# Tuning an antibody against a bacterial response regulator

The surface covered by this antibody Fv is a mostly helical patch of a bacterial response regulator transcription factor, where charged side chains flank a short loop bearing a tyrosine. Every structure and outcome here is a prediction, and nothing rests on a binding measurement.

Target sequence: MGPGLMEKMVDGILDSDTVKTEPVELELAQLTPRELDVLNLIGVGSTNREIARQLYITEGTVKTHITHIFNRLNLRNRSQLAIYAISAKQNC

Starting design: VH: QVQLLQSGAELVRPGASVTLSCKASGYTFTDHPIHWVKQTPVRGLDWIGAFDADDGDVASNQKVKGRAILTADKSSSTAYMELRSLTSEDSAVYYCTRLPFEDHVGVWGTGTTVTVSS VL: DVLMTQTPLSLPVSLGGQASISCRSSQSLQNIEGINLLEWYLQKPGQSPKLLIYKASDRASGVPDRFSGSGSGTDFTLKISRVETEDLGVYYCFQALQEPLTFGGGTKLEIK

Predicted starting complex, target first:
């Protein structure tokens, strides 16, 4: 167990009322503007078809964006992505 | 040339099921979802749902949930709709369609008339 | 669900005259990019519906310029100038933005 884990536990205790952590903002900065649009729409429960209509892109392009988001955020499925999108929106 | 060829007319008894087919040609089948639309003289056009053959994603109208089952066979480029527990209210013309996007013109199938009678 | 209200239900017109059909949606049909996902279809007797207009104002390939679509958000209009016999049938508006996708109730264009 490394010192970074202890530091994170202490920071969590001390920052009970602060805006959520800088790691979420850094993770979001990895995404392109279009990938952020896709992530936000996933967070409000949009299907790939609805995302395609909202952004006026093909469903294939939506799926490509989602794959890139998975890789950048190290997430495995759409449920995790939706939870992440909701959590990220609440921290802003 | 993009075409959607639908199966022929169906005469069925109440309580039975029927499966309608929609064979696509002239484009890559998995690139565009197939939508299904019901038409009656009284209600006009009603969207039933859509099936994306690329990933199996299904959208359906709550009004028909559980009675209309949408599927497809990629190898034959054919979309299917199974209508279960038929009543006289299911007597209609059913269309499959590919919606327009950018310069891709929307295409409608030829329609399949389903008649439910005792 | 997005309610689509078409008026009138029946539209008598003289040959060579003009027709105007209204479609109102209960919610905006404008997507994030500012594009209105509103389509107009004509169904002639005994035929499948055929696309006339998409994106509210873009004519489909092969559609004469006497057909024009306009409007934005929740209010849309299809105008037909110099009406010909091949224009007779039922016109439908259709929203493709939000599931369930929904049609207007139709407008029957007929000769006076």
């Amino acid at each position: 167990m490394g010192p970074g884990l202890m530091e994170k536990m202490v920071d969590g205790i001390l920052d009970s009322d602060t805006v959520k952590t800088e790691p979420v903002e850094l993770e979001l900065a990895q995404l392109t503007p279009r990938e952020l649009d896709v992530l936000n729409l996933i967070g409000v429960g949009s299907t790939n078809r609805e995302i395609a209509r909202q952004l006026y892109i093909t469903e294939g392009t939506v799926k490509t964006h989602i794959t890139h988001i998975f890789n950048r955020l190290n997430l495995r499925n759409r449920s995790q992505l939706a939870i992440y999108a909701i959590s990220a929106k609440q921290n802003c | 040339q993009v075409q959607l060829l639908q199966s022929g007319a169906e005469l069925v008894r109440p309580g039975a099921s029927v499966t309608l087919s929609c064979k696509a040609s002239g484009y890559t089948f998995t690139d565009h979802p197939i939508h299904w639309v019901k038409q009656t003289p009284v209600r006009g056009l009603d969207w039933i749902g859509a099936f994306d053959a690329d990933d199996g994603d299904v959208a359906s109208n709550q009004k028909v949930k559980g009675r209309a089952i949408l599927t497809a066979d990629k190898s034959s480029s054919t979309a299917y709709m199974e209508l279960r527990s038929l009543t006289s209210e299911d007597s209609a013309v059913y269309y499959c369609t590919r919606l327009p996007f950018e310069d891709h013109v929307g295409v409608w199938g030829t329609g399949t008339t389903v008649t439910v009678s005792s | 669900d997005v309610l689509m209200t078409q008026t009138p239900l029946s539209l008598p017109v003289s040959l060579g005259g003009q027709a105007s059909i209204s479609c109102r949606s209960s919610q905006s049909l404008q997507n994030i990019e500012g594009i209105n996902l509103l389509e107009w279809y004509l169904q002639k007797p005994g035929q499948s519906p055929k696309l006339l207009i998409y994106k509210a104002s873009d004519r489909a390939s092969g559609v004469p310029d006497r057909f024009s679509g306009s409007g934005s958000g929740t209010d849309f209009t299809l105008k037909i100038s110099r009406v010909e016999t091949e224009d007779l049938g039922v016109y439908y508006c259709f929203q493709a933005l939000q599931e369930p996708l929904t049609f207007g109730g139709g407008t029957k264009l007929e000769i006076k």

Antibody residues are marked HC (heavy chain) or LC (light chain), and unmarked residues belong to the target. Numbering is sequential along each chain. The starting design is the first running best.

## 1. LC E33K

What happens when LC E33K reverses a charge in CDR-L1?

Result: The design ranks about the same, and the running best stays. Glutamate forms a salt bridge with R34, whereas lysine pairs with D37 but sits near the positive R34. Both rest against L55. With opposite charges side by side, the target seems to offer either residue a partner.

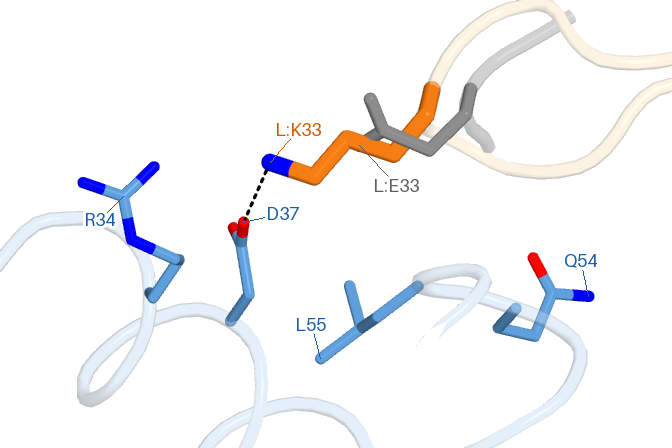
LC E33K, with the old side chain gray, the new one orange, and target residues R34, D37, Q54 and L55 blue. Dashes in these pictures mark polar contacts in a single prediction; the text counts only contacts that most of the models share.

## 2. LC E99N

How does LC E99N, a shorter, neutral side chain in CDR-L3, fare?

Result: The mutation is predicted to weaken binding and is dropped. Glutamate forms salt bridges with R49 and R53 and lies against R53, while asparagine only hydrogen-bonds to R53. Pairing with these arginines apparently outweighs any repulsion from nearby E50.

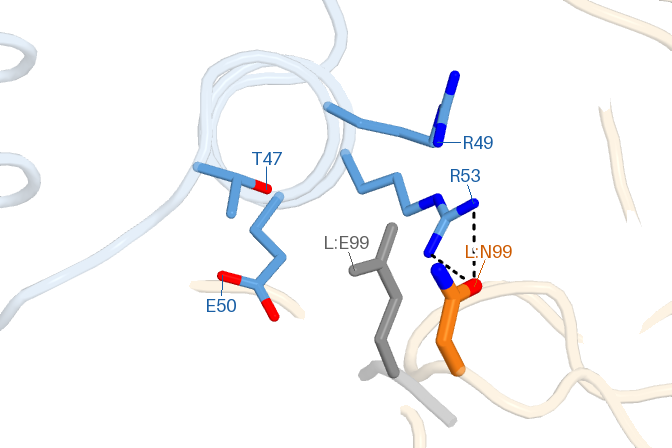
LC E99N beside target residues T47, R49, E50 and R53.

## 3. HC V58E

Does adding an acid to CDR-H2 with HC V58E matter?

Result: Predicted binding is little changed, so valine stays. Valine only grazes R49, and glutamate finds no lasting partner, which probably leaves its charge unused.

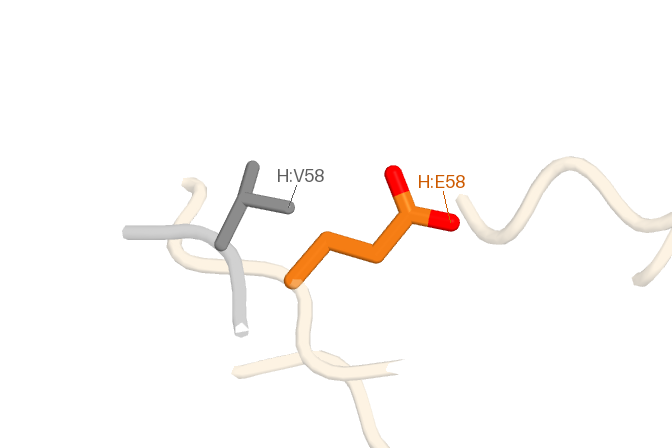
HC V58E, with no target residue near enough to draw.

## 4. HC D57E

What if HC D57E lengthens an existing CDR-H2 acid?

Result: It performs comparably in silico and is not kept. Either acid pairs with R49, although glutamate also approaches the negative E59. The extra reach seems to add nothing useful.

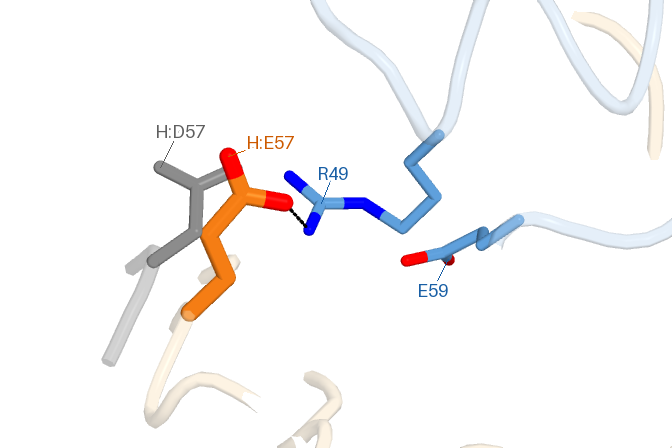
HC D57E with target residues R49 and E59.

## 5. HC F101L

What follows when HC F101L trades an aromatic ring for a branched side chain in CDR-H3?

Result: This design ranks better and becomes the running best. Phenylalanine lies against Y56, I57 and T58, and leucine keeps Y56 and I57. CDR-H1 meanwhile gains contacts: HC D31 makes a backbone-to-backbone hydrogen bond with E59, HC H32 meets T58, and HC P33 meets R49.

In exchange, HC D55 loses its salt bridge to K63 and HC E102 lets go of Y56. Removing the rigid ring may allow the heavy chain to settle more favorably against the target.

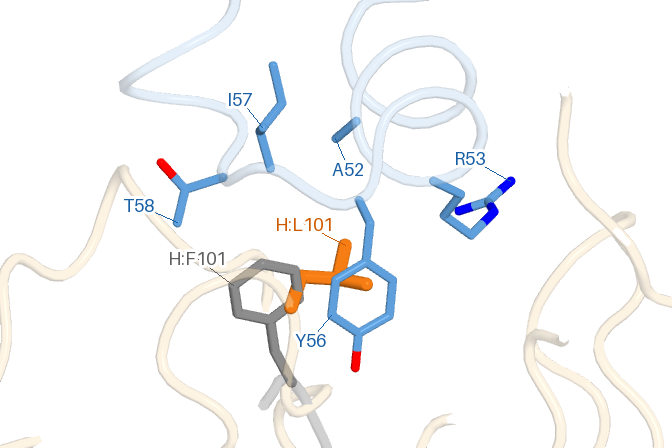
HC F101L among target residues A52, R53, Y56, I57 and T58.

## 6. LC Q98K

What does a positive charge in CDR-L3, from LC Q98K, do?

Result: By the model, binding is about as likely as before, and glutamine remains. Neither residue touches the target consistently, which probably explains the indifference.

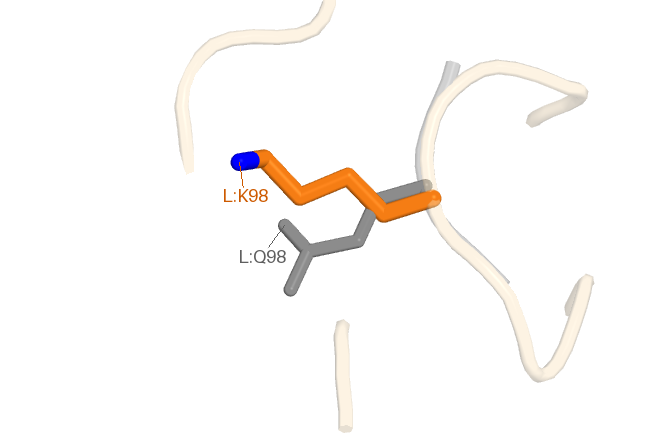
LC Q98K, with no target residue within drawing range.

## 7. HC L101M

How does flexible methionine compare with leucine in HC L101M?

Result: The two rank similarly, and leucine is retained. Methionine keeps the Y56 contact and exchanges I57 for T58, apparently an even trade along the target's loop.

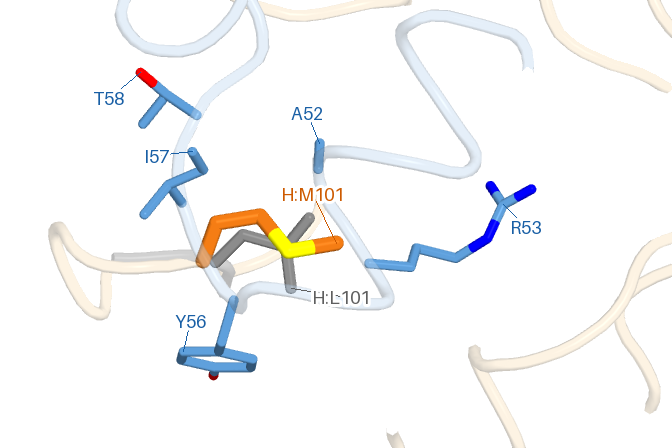
HC L101M near target residues Y56, I57 and T58.

## 8. LC A96G

What comes of removing a methyl group from CDR-L3 with LC A96G?

Result: The complex is predicted to be about as stable, so alanine stays. This position hydrogen-bonds to R53 through its backbone, which glycine does too.

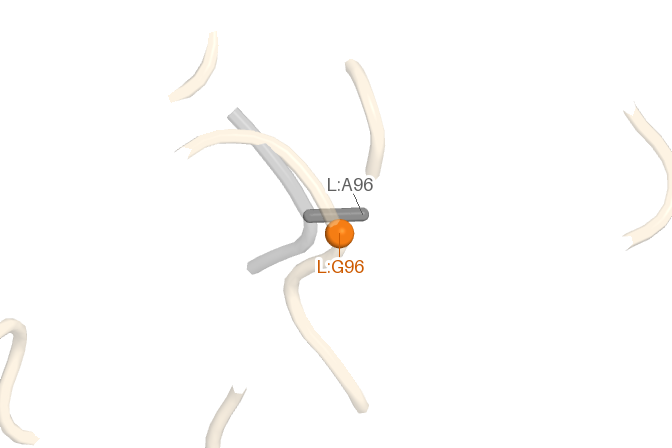
LC A96G, with no target residue close enough to appear.

## 9. HC P33S

What happens when HC P33S puts a small hydroxyl side chain in CDR-H1?

Result: The mutant outperforms the running best in silico and replaces it, with HC F101L carried along. Proline simply rests against R49 and E59. Serine hydrogen-bonds to both, and its backbone also bonds to E59.

Unlike proline, serine has a hydroxyl and a backbone NH, which plausibly suit these charged neighbors. Elsewhere, HC A50 gains contact with R49 and HC L101 with T58, while HC E102 gives up a hydrogen bond to T58.

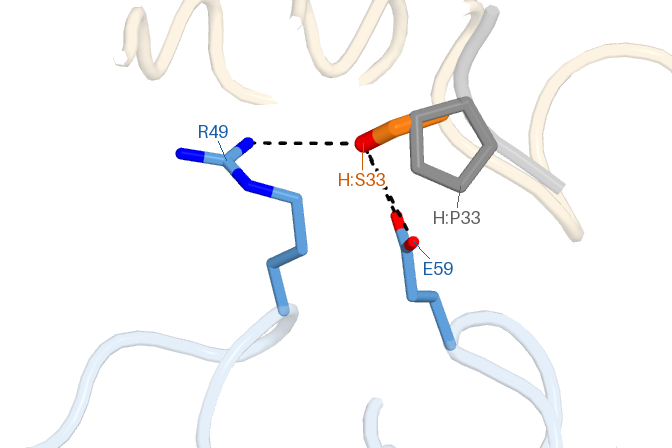
HC P33S with target residues R49 and E59.

## 10. LC L97G

How does CDR-L3 respond when LC L97G removes a side chain?

Result: The ranking hardly moves, and leucine stays. Its backbone hydrogen bond to R53 disappears, and glycine merely brushes Q54. New contacts may compensate: HC L101 meets R53, while HC D55 and HC E102 hydrogen-bond to N48 and T58, respectively.

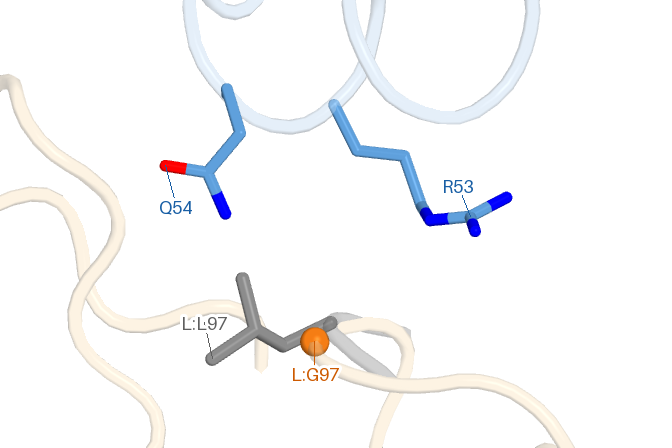
LC L97G beside target residues R53 and Q54.

## 11. LC L37V

Does shortening a nonpolar CDR-L1 residue with LC L37V make a difference?

Result: Predicted binding holds level, and the mutation is set aside. Leucine spans R53 and Y56, whereas valine reaches only Y56. HC L101 now touches R53, perhaps covering the loss.

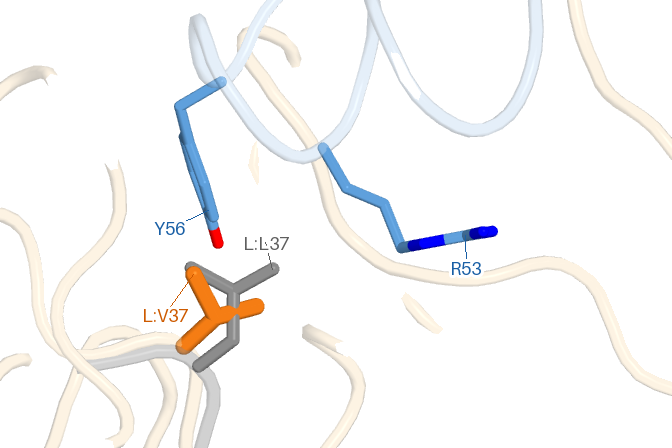
LC L37V with target residues R53 and Y56.

## 12. HC L101Q

What if HC L101Q makes this CDR-H3 position polar?

Result: It roughly ties with the running best, which stands. Leucine by now contacts A52, Y56, I57 and T58. Glutamine keeps only T58, and the backbone hydrogen bond from HC P100 to Y56 is lost. The contacts do not explain why this is tolerated.

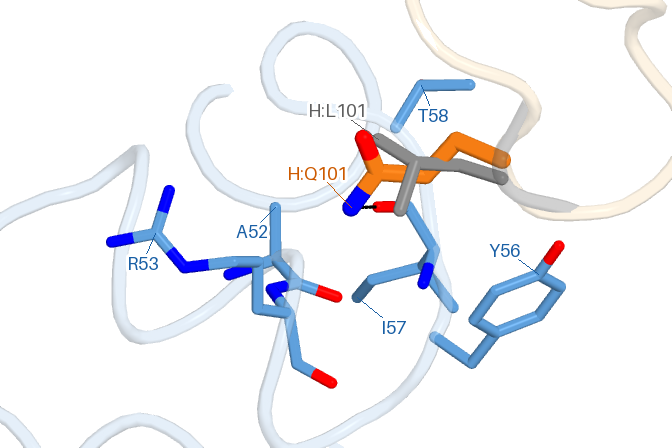
HC L101Q among target residues A52, R53, Y56, I57 and T58.

## 13. HC H32Y

How does a larger ring in CDR-H1, from HC H32Y, perform?

Result: The model finds binding about equally likely, so histidine remains. Both rings lean on T58. HC P100 loses its bond to Y56, possibly offset by HC D55 bonding to N48 and HC L101 meeting R53.

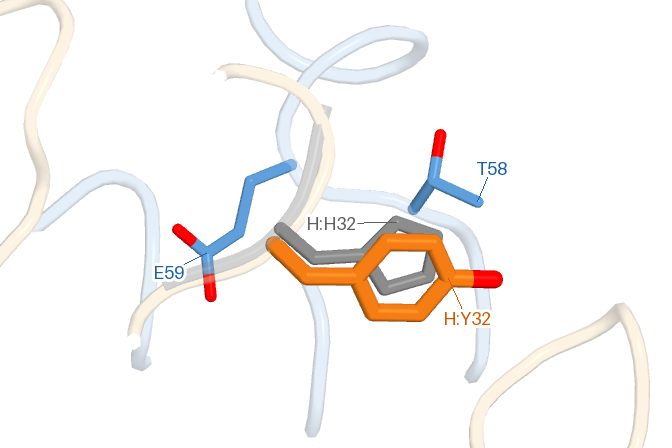
HC H32Y near target residues T58 and E59.

## 14. LC L97V

What does LC L97V, a smaller branched residue in CDR-L3, bring?

Result: No clear change in rank follows, and it is not adopted. Like glycine, valine loses the backbone bond to R53 and only skims Q54. Added packing of HC S33 against R49 and HC L101 against R53 may balance this.

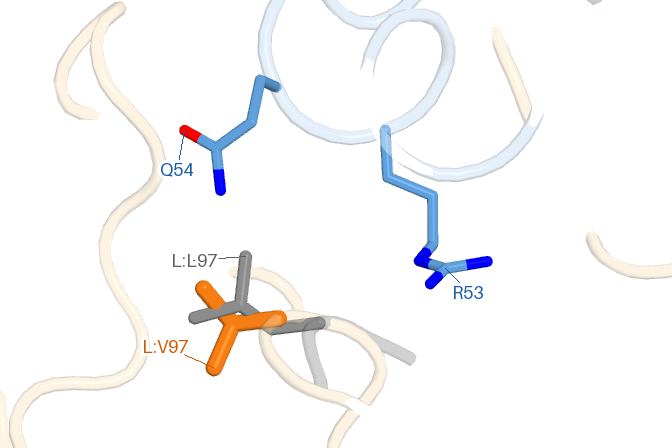
LC L97V beside target residues R53 and Q54.

## 15. HC D52E

What is the effect of extending a CDR-H2 acid with HC D52E?

Result: Predicted stability is much the same, and aspartate stays. Each acid pairs with K63 while sitting near E59, so the balance of attraction and repulsion probably persists.

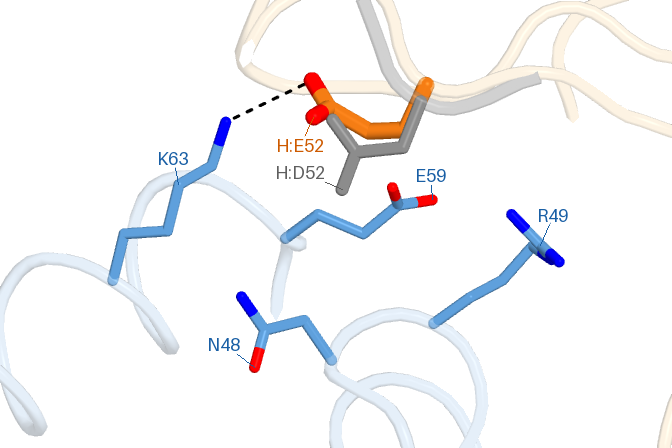
HC D52E with target residues N48, R49, E59 and K63.

## 16. HC D54T

What happens when HC D54T takes a charge out of CDR-H2?

Result: The design ranks about level, leaving the running best in place. Threonine still lies against K63 but cannot form aspartate's salt bridge. The loss may be cushioned by HC D52, which also pairs with K63, and by a regained hydrogen bond from HC E102 to T58.

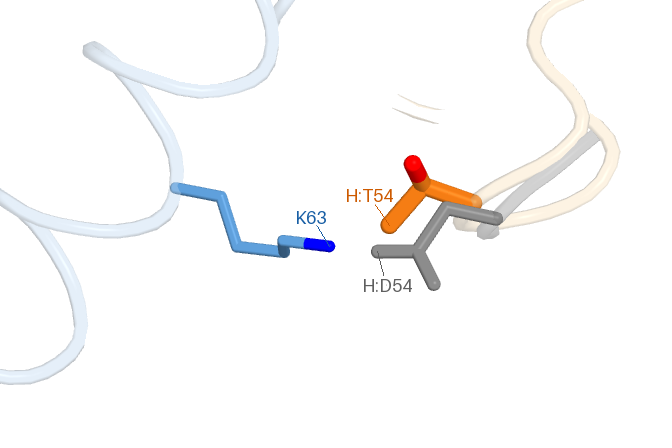
HC D54T beside target residue K63.

## The overall best

The overall best carries HC P33S/F101L. It ranks far better than the starting design, and its interface is predicted with confidence.

Final design: VH: QVQLLQSGAELVRPGASVTLSCKASGYTFTDHSIHWVKQTPVRGLDWIGAFDADDGDVASNQKVKGRAILTADKSSSTAYMELRSLTSEDSAVYYCTRLPLEDHVGVWGTGTTVTVSS VL: DVLMTQTPLSLPVSLGGQASISCRSSQSLQNIEGINLLEWYLQKPGQSPKLLIYKASDRASGVPDRFSGSGSGTDFTLKISRVETEDLGVYYCFQALQEPLTFGGGTKLEIK

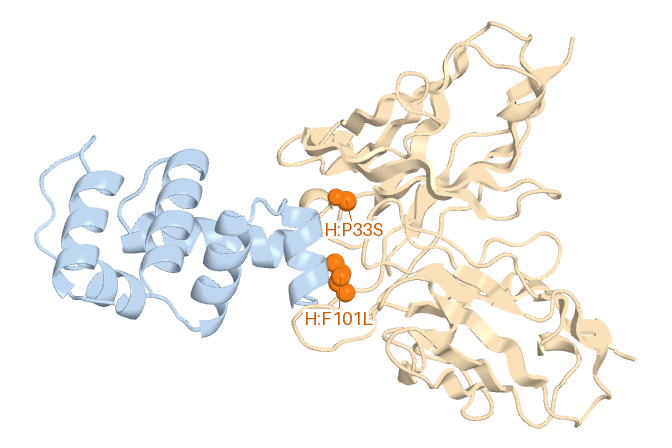
The final complex, with the target pale blue, the binder pale orange, and the side chains changed by HC P33S/F101L as orange spheres.

## What this target wants

The predictions favor polar partners for the target's charged helices: serine over proline at HC 33, bonding to R49 and E59, and glutamate at LC 99, pairing with R49 and R53. Acids of either length at HC 52 and HC 57 meet K63 and R49, respectively, while the charge at HC 54 appears dispensable.

Against the loop from Y56 to T58, they favor a non-aromatic residue at HC 101. Leucine serves, but methionine and glutamine rank similarly, so shape may matter more than hydrophobicity. LC I35, LC L37 and LC K55 also surround Y56, while LC N31 and LC I32 hold Q54, though of these only LC L37 is varied here.

By the model, the choices to avoid are proline at HC 33, phenylalanine at HC 101 and asparagine at LC 99. Added charges that find no partner, as at HC 58 and LC 98, are predicted to gain nothing.